Single-residue edits to an antibody Fv against a Catonella DUF3791 protein

The target was a DUF3791 domain-containing protein from Catonella, and the sequence used may represent one domain of it.

Target sequence: MNAHPILLQKKYARIVVSYAKERNKTVEEALDYFYHSIVYTLMSKGISDMHCMSDAYLVEELILRENEPNRIPRKDE

The site combined helical and loop surfaces, drawing on the target's N-terminus, a central stretch and the C-terminal tail. The binder was an antibody Fv.

Starting design: VH: QVQLVQSGAEVKKPGSSVKVSCKASGYTFTDHEIHWVRQAPGQGLEWIGYISPAYGSAEYNQNFKDKATITADESTNTAYMELSSLRSEDTAFYFCARLRTDDDYWGQGTTVTVSS VL: DIQLTQSPSSLSASVGDRVTMSCKSSQSLYDDELRQNLLAWYQQKPGKAPKLLIYWASSLQSGVPSRFSGSGSGTDFTLTISSLQPEDIATYYCHQFSSGYTFGGGTKLEIK

Co-folded model of the target and the binder:
């Protein structure tokens, strides 16, 4: 995985904040959910280009996995 | 539809350099890495490296870090691979590819011939 | 670096035969968090770009005939063609994406 560490950390922060706003969660709740999610695992490992996907795509992935935590990531079409 | 279109065949002298382009269309360019893979005549596939256009950064196979330079231009949705100090062993077919776990798109390939 | 060793390097079989080929990894490709093997199989026909057949070691890509299957876990993986067809003439590559990106040396399949 080849992402600048600072840019990737900023992206994580944006995703957590955006998810918290959209789902009416505290930042603390969103942080805990994100860092235990398969979305974070895929992003941190650079798998399925997840670390490259838009913030909006990734927030939607977090929302979709609230009830289906192990679903396969959406294809880009 | 997703499409990767590469520049045309190149014939080069040893010691020179070559820059191959890979123009992407049909998707958001910054959402995906672009990989480069080579195949010498009669040989297998060899991963060269990739670029993340979102981060403007490249990662290389250790064997190519002093040979290849991979870049991207967001304004033209184009990835580039430059090979320096060409040798006859660099004669190969070169692919760009978008390689996701469950999805793949390949350029048509570019022949680079280094005449010794 | 993860090395992938494919065997045999070439293989000749008749139409209708069951064909198997092996890919062995120098390190385990199983990811405990994803519960998946980070291995894929590609088919390459002469003069063409490779095409993805199998991902997650055993998941069949859309549009790939069901006679193709992948099995194995950890370090030992197998691609199987249950009933070989003439259009299956190709070289088959395993590919890992656990640490870096590596292709195996390939298995060239010919029909006799």
């Amino acid at each position: 995985m080849n992402a600048h560490p600072i840019l990737l950390q900023k992206k994580y922060a944006r995703i957590v904040v955006s998810y918290a706003k959209e789902r009416n969660k505290t930042v603390e709740e969103a942080l805990d959910y994100f860092y235990h999610s398969i979305v974070y695992t895929l992003m941190s490992k650079g798998i399925s280009d997840m670390h490259c996907m838009s913030d909006a795509y990734l927030v939607e992935e977090l929302i979709l996995r609230e009830n289906e935590p192990n679903r396969i990531p959406r294809k880009d079409e | 539809q997703v499409q990767l279109v590469q520049s045309g065949a190149e014939v080069k002298k040893p010691g020179s350099s070559v820059k191959v382009s890979c123009k992407a269309s049909g998707y958001t360019f910054t959402d995906h890495e672009i990989h480069w893979v080579r195949q010498a005549p009669g040989q297998g596939l060899e991963w060269i490296g990739y670029i993340s256009p979102a981060y403007g950064s490249a990662e290389y196979n250790q064997n190519f870090k002093d040979k290849a330079t991979i870049t991207a231009d967001e304004s033209t949705n184009t990835a580039y691979m430059e090979l320096s100090s060409l040798r006859s062993e660099d004669t190969a077919f070169y692919f760009c590819a978008r390689l996701r776990t469950d999805d793949d798109y390949w350029g048509q390939g570019t022949t680079v011939t280094v005449s010794s | 670096d993860i090395q992938l060793t494919q065997s045999p390097s070439s293989l000749s079989a008749s139409v209708g035969d069951r064909v198997t080929m092996s890919c062995k990894s120098s390190q385990s490709l199983y990811d405990d968090e994803l519960r998946q093997n980070l291995l894929a199989w590609y088919q390459q026909k002469p003069g063409k770009a490779p095409k993805l057949l199998i991902y997650w070691a055993s998941s069949l890509q859309s549009g790939v005939p069901s006679r193709f299957s992948g099995s194995g876990s950890g370090t030992d993986f197998t691609l199987t063609i249950s009933s070989l067809q003439p259009e299956d003439i190709a070289t088959y590559y395993c590919h890992q994406f656990s640490s870096g990106y590596t292709f195996g040396g390939g298995t060239k399949l010919e029909i006799k």

Binder residues carry the prefix H: (heavy chain) or L: (light chain), and residues without a prefix, such as H51 or L7, belong to the target. Numbering runs sequentially along each chain and follows no antibody scheme. All structures and outcomes came from computed models of the complex, and none was measured.

In the starting model, CDR-H2 met the target's N-terminus, CDR-H1 lay against D49, H51 and M53, and CDR-H3 reached S48 and the tail. CDR-L1 covered I38, T41, L42, K45 and I47. Each step made one edit to the reference, meaning the best design up to that point.

Step 1. The model estimated that H:S57P, in CDR-H2, did not change binding. Serine had hydrogen-bonded to the backbone of N2, whereas proline, which has no donor group, simply rested against that residue. H:Y55 gained hydrogen bonds to K11 and the H4 backbone, while both it and H:E33 lost theirs to H51. These shifts may have offset one another, and the edit was not kept.

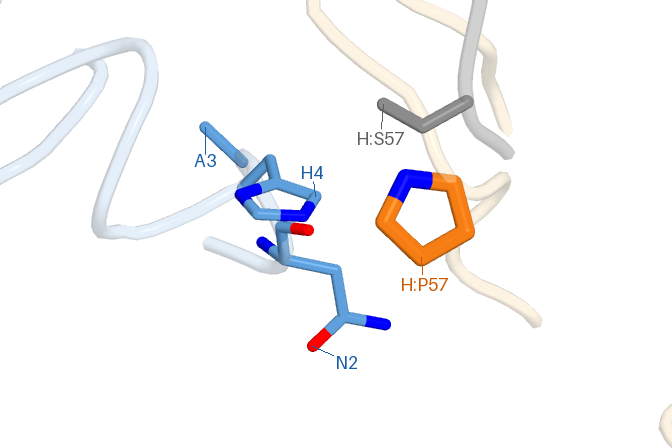
H:S57P beside N2, A3 and H4, with the old side chain in gray, the new one in orange and target residues in blue. The close-ups each come from a single predicted structure, whose polar contacts are dashed; the text goes by what most predictions agree on, which may be fewer bonds.

Step 2. With H:Y50F in place in CDR-H2, predicted binding was about the same as for the reference. The ring still lay against N2, but removing the hydroxyl removed its hydrogen bond to the N2 backbone, and H:E59 lost its bond to the M1 backbone. Neither bond appeared to contribute much. The reference was unchanged.

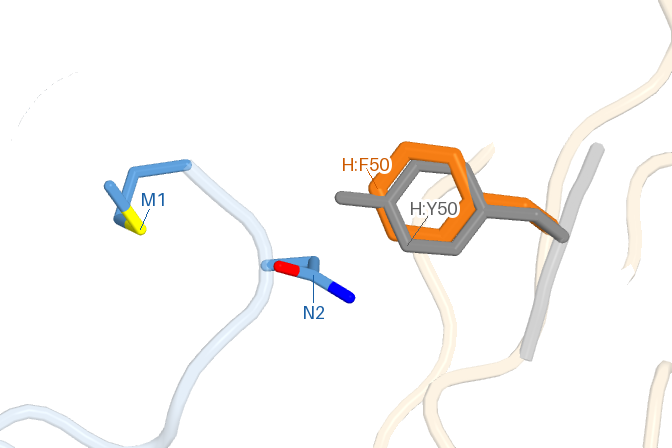
H:Y50F with target residues M1 and N2.

Step 3. The predicted outcome of H:Y55E, in CDR-H2, was a greatly destabilized complex. Tyrosine had nestled against A3, L7 and H51 and hydrogen-bonded to the H51 backbone. With glutamate, the model could not place the Fv reliably. A flexible, charged side chain was probably a poor substitute for a broad ring on this partly nonpolar patch, and tyrosine was retained.

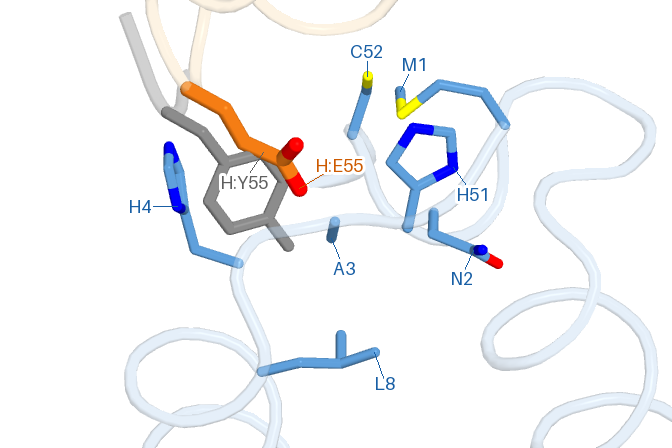
H:Y55E among target residues M1 to H4, L8, H51 and C52.

Step 4. Given H:D103K, in CDR-H3, the model expected sharply diminished binding. Aspartate had only grazed K75, yet the lysine variant yielded no dependable binding arrangement. So slight a contact did not explain the loss, although a positive charge near K75, or a disturbed CDR-H3 conformation, could have contributed. The edit was discarded.

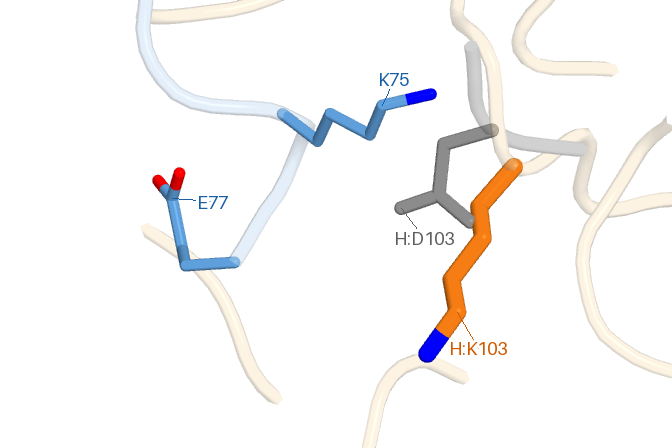
H:D103K with target residues K75 and E77.

Step 5. Carrying H:E33Y, in CDR-H1, the modelled complex appeared far less stable than the reference. Despite lying near the like-charged D49, glutamate had made a backbone hydrogen bond to it, hydrogen-bonded to H51 and fitted against both. Tyrosine removed the charge but left the position of the Fv uncertain, suggesting that fit and hydrogen bonding mattered more here than the repulsion. Glutamate stayed.

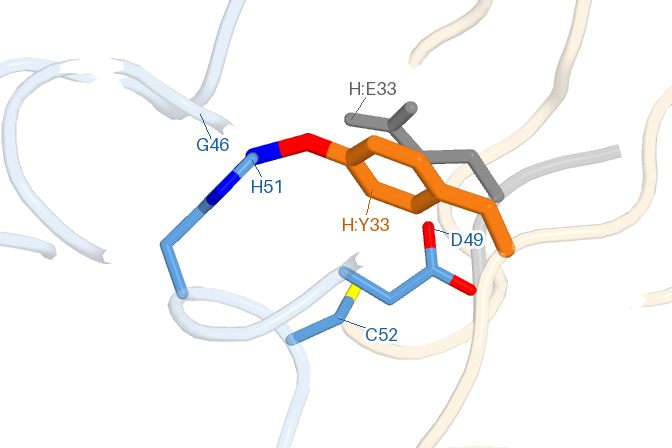
H:E33Y with target residues G46, D49, H51 and C52.

Step 6. The model estimated that L:Q61D, in CDR-L2, boosted binding. Glutamine had scarcely reached K75, whereas aspartate formed a salt bridge with it, a plausible source of the gain. Other contacts with the tail shifted too: H:D102 gained a hydrogen bond to the K75 backbone, and L:Q36 and L:W56 settled against I72. H:H32 lost its contacts with D76, and H:D31 no longer sat near that like charge. This design became the reference.

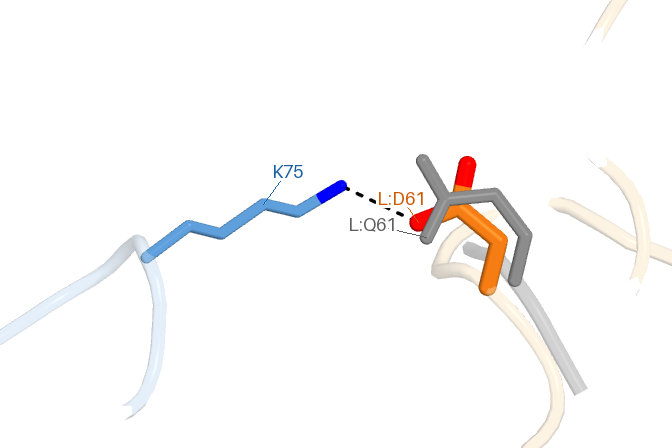
L:Q61D with target residue K75.

Step 7. With L:L38G in place in CDR-L1, predicted binding was much weaker than for the reference. Leucine had made a hydrophobic contact with I47, and the glycine variant could not be positioned with confidence. Removing the side chain probably left a gap at I47 and may also have loosened the loop. Leucine was retained.

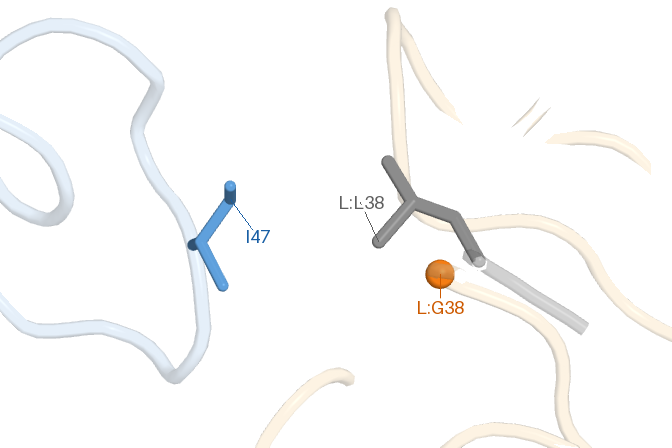
L:L38G with target residue I47.

Step 8. The computed outcome of L:L34F, in CDR-L1, was a severe destabilization of the complex. Leucine had fitted against the helical surface formed by I38, T41 and L42, but no trustworthy arrangement emerged with phenylalanine. Since both are hydrophobic, the larger, flatter ring was the likely difficulty. The edit was dropped.

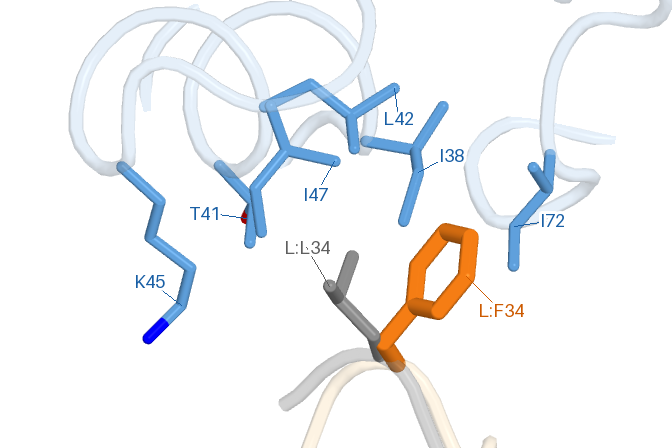
L:L34F, laid onto the earlier design's pose, with target residues I38, T41, L42, K45, I47 and I72.

Step 9. Given H:E59I, in CDR-H2, the model expected diminished binding. Glutamate's hydrogen bond to the M1 backbone gave way to isoleucine contacts with N2 and A3. Packing was also lost between H:Y55 and C52 and between L:E33 and K45. The polar N-terminus may have suited a carboxylate better than a hydrocarbon, and glutamate was kept.

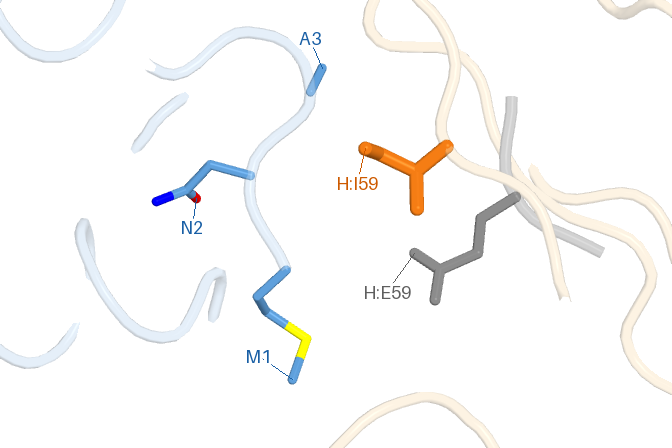
H:E59I with target residues M1, N2 and A3.

Step 10. Carrying H:S52A, in CDR-H2, the modelled complex appeared more stable than the reference. Serine and alanine both made only marginal contact with C52, so direct contacts did not explain the gain. Elsewhere, H:E33 gained packing against H51, while H:E59 lost its hydrogen bond to M1. Removing the hydroxyl may have let neighbouring residues settle more favorably. The edit joined L:Q61D in the reference.

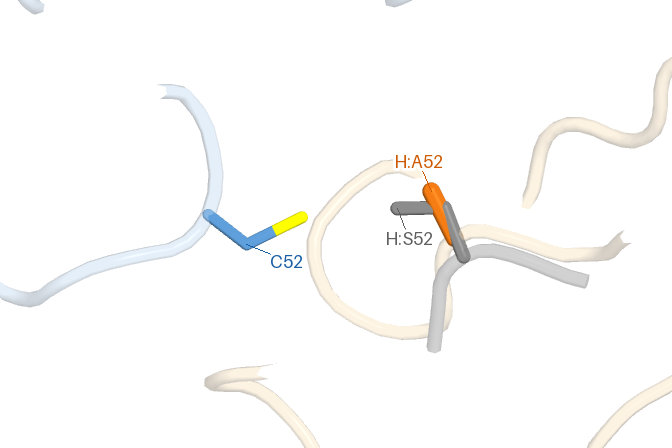
H:S52A with target residue C52.

Step 11. The model estimated that H:D103E, in CDR-H3, diminished binding. Aspartate by now lay against K75, and glutamate did the same, but H:S57 lost its hydrogen bond to the N2 backbone. Together with the larger loss on lysine, this suggested that negative charge alone was insufficient and that aspartate's short length also mattered. Aspartate remained.

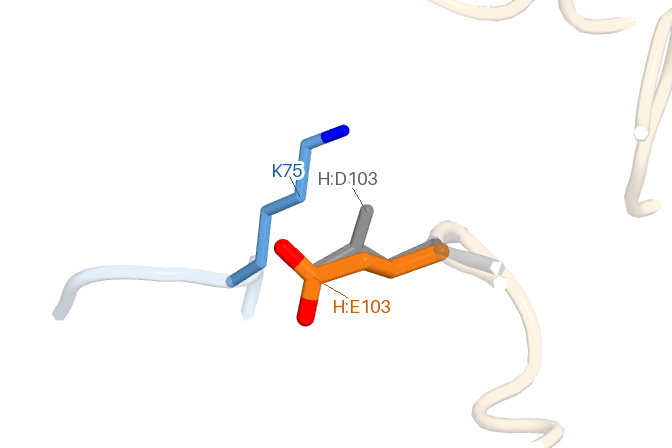
H:D103E with target residue K75.

Step 12. With H:D102E in place in CDR-H3, predicted binding roughly matched that of the reference. Aspartate had engaged K75 through packing and hydrogen bonds, whereas the longer glutamate bonded to S48 and leaned on P73. H:R100 also gained a hydrogen bond to Y57 and, like H:H32, contact with M53. One set of interactions apparently replaced another of similar value, and the edit was not adopted.

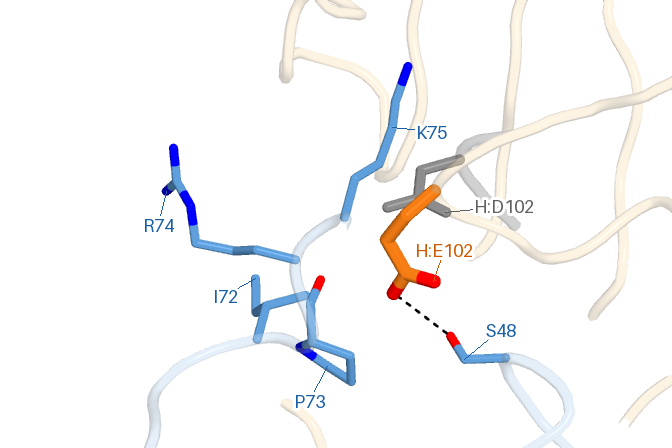
H:D102E with target residues S48 and I72 to K75.

Step 13. The predicted outcome of L:Q36R, in CDR-L1, was a complex of essentially unchanged stability. Glutamine and arginine each rested on I72, presumably through their methylene groups, and the added charge found no partner on the target. Glutamine was left in place.

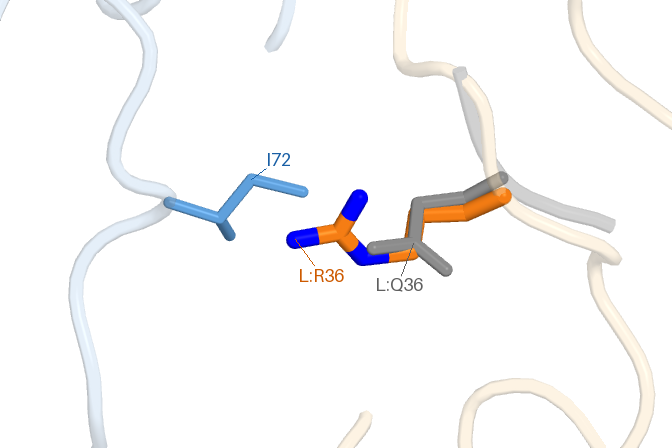
L:Q36R with target residue I72.

Step 14. Given L:S62R, in CDR-L2, the model expected largely unaltered binding. Serine's hydrogen bond to K75 was exchanged for a salt bridge to D76, and H:Y50 gained contact with M1. The new charge pair may only have repaid the lost bond and the cost of bringing arginine near K75. The edit was not carried forward.

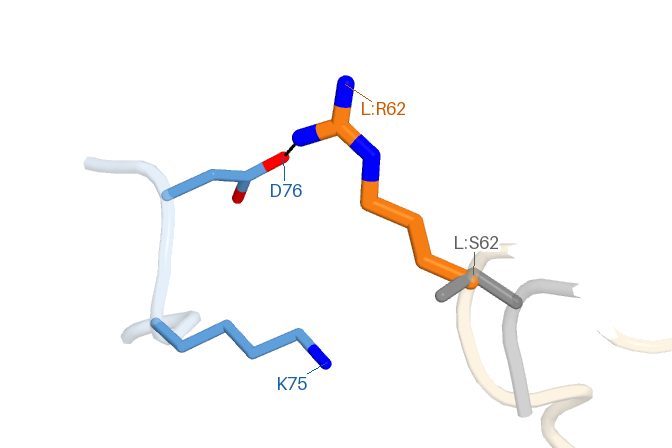
L:S62R with target residues K75 and D76.

Step 15. Carrying H:Y50S, in CDR-H2, the modelled complex appeared more stable than the reference. Tyrosine had bonded to the N2 backbone, whereas serine hydrogen-bonded to N2 through both its own backbone and its side chain. H:E33 and H:A52 closed in on N2, and H:E59 regained its bond to M1, although H:S57 lost its bond to N2. As phenylalanine had been neutral, the gain probably came from replacing the ring with a small polar group that let N2 sit closer. This design became the reference.

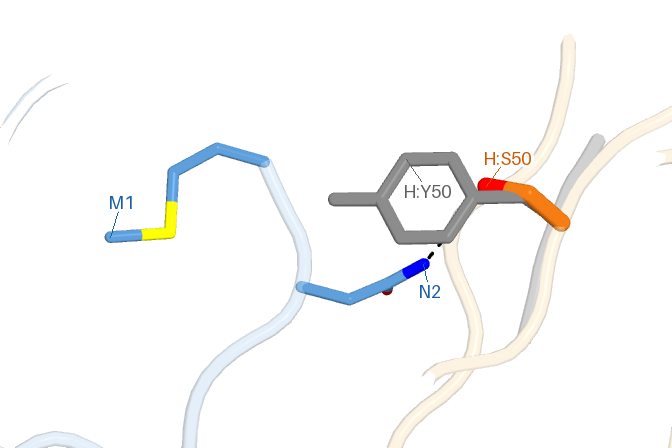
H:Y50S with target residues M1 and N2.

Step 16. The model estimated that H:T101V, in CDR-H3, did not appreciably change binding. Threonine had hydrogen-bonded to the backbone and side chain of S48, while the similarly shaped valine only brushed I47 and S48. Those bonds may have offered little advantage over bonds to water. Threonine was retained.

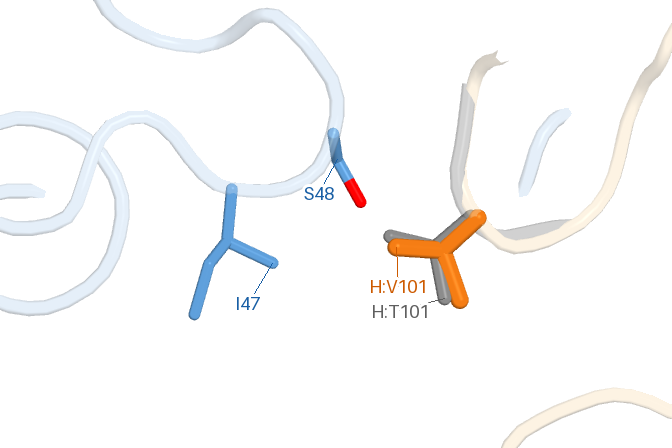
H:T101V with target residues I47 and S48.

The best design combined H:Y50S/H:S52A/L:Q61D. It was predicted to bind far better than the starting design, and its interface was modelled with confidence.

Final design: VH: QVQLVQSGAEVKKPGSSVKVSCKASGYTFTDHEIHWVRQAPGQGLEWIGSIAPAYGSAEYNQNFKDKATITADESTNTAYMELSSLRSEDTAFYFCARLRTDDDYWGQGTTVTVSS VL: DIQLTQSPSSLSASVGDRVTMSCKSSQSLYDDELRQNLLAWYQQKPGKAPKLLIYWASSLDSGVPSRFSGSGSGTDFTLTISSLQPEDIATYYCHQFSSGYTFGGGTKLEIK

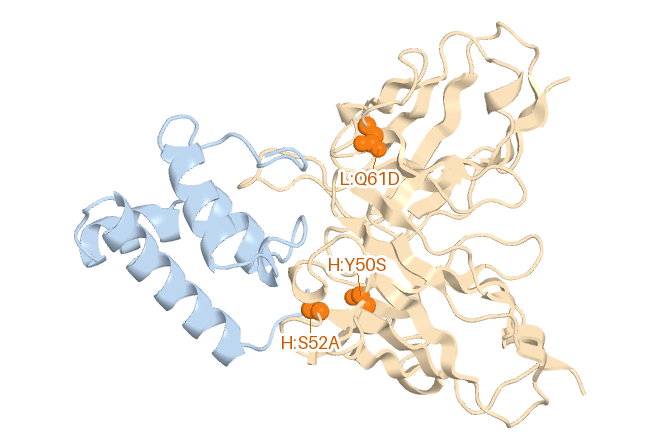
The whole final complex, with the target in pale blue, the binder in pale orange and the side chains of H:Y50S/H:S52A/L:Q61D as orange spheres.

Overall, the predictions favored a binder that held three parts of the target. Around the N-terminus and H51, they favored an aromatic ring at H:Y55, small side chains at H:S50 and H:A52, and glutamates at H:E33 and H:E59. On the central helix and adjoining loop, they favored leucines, with L:L34 against I38, T41 and L42 and L:L38 against I47. L:D31 and L:E33 formed salt bridges with K45 there, but were never varied. At the tail, the predictions favored short acidic side chains near K75, supplied by L:D61 and H:D103.

The substitutions tried at H:S57, H:T101, H:D102, L:Q36 and L:S62 were tolerated without predicted benefit. The predictions argued against bulky rings at H:E33 or L:L34, an acid at H:Y55, removal of the L:L38 side chain, a hydrophobic replacement for H:E59, and a longer or positively charged residue at H:D103.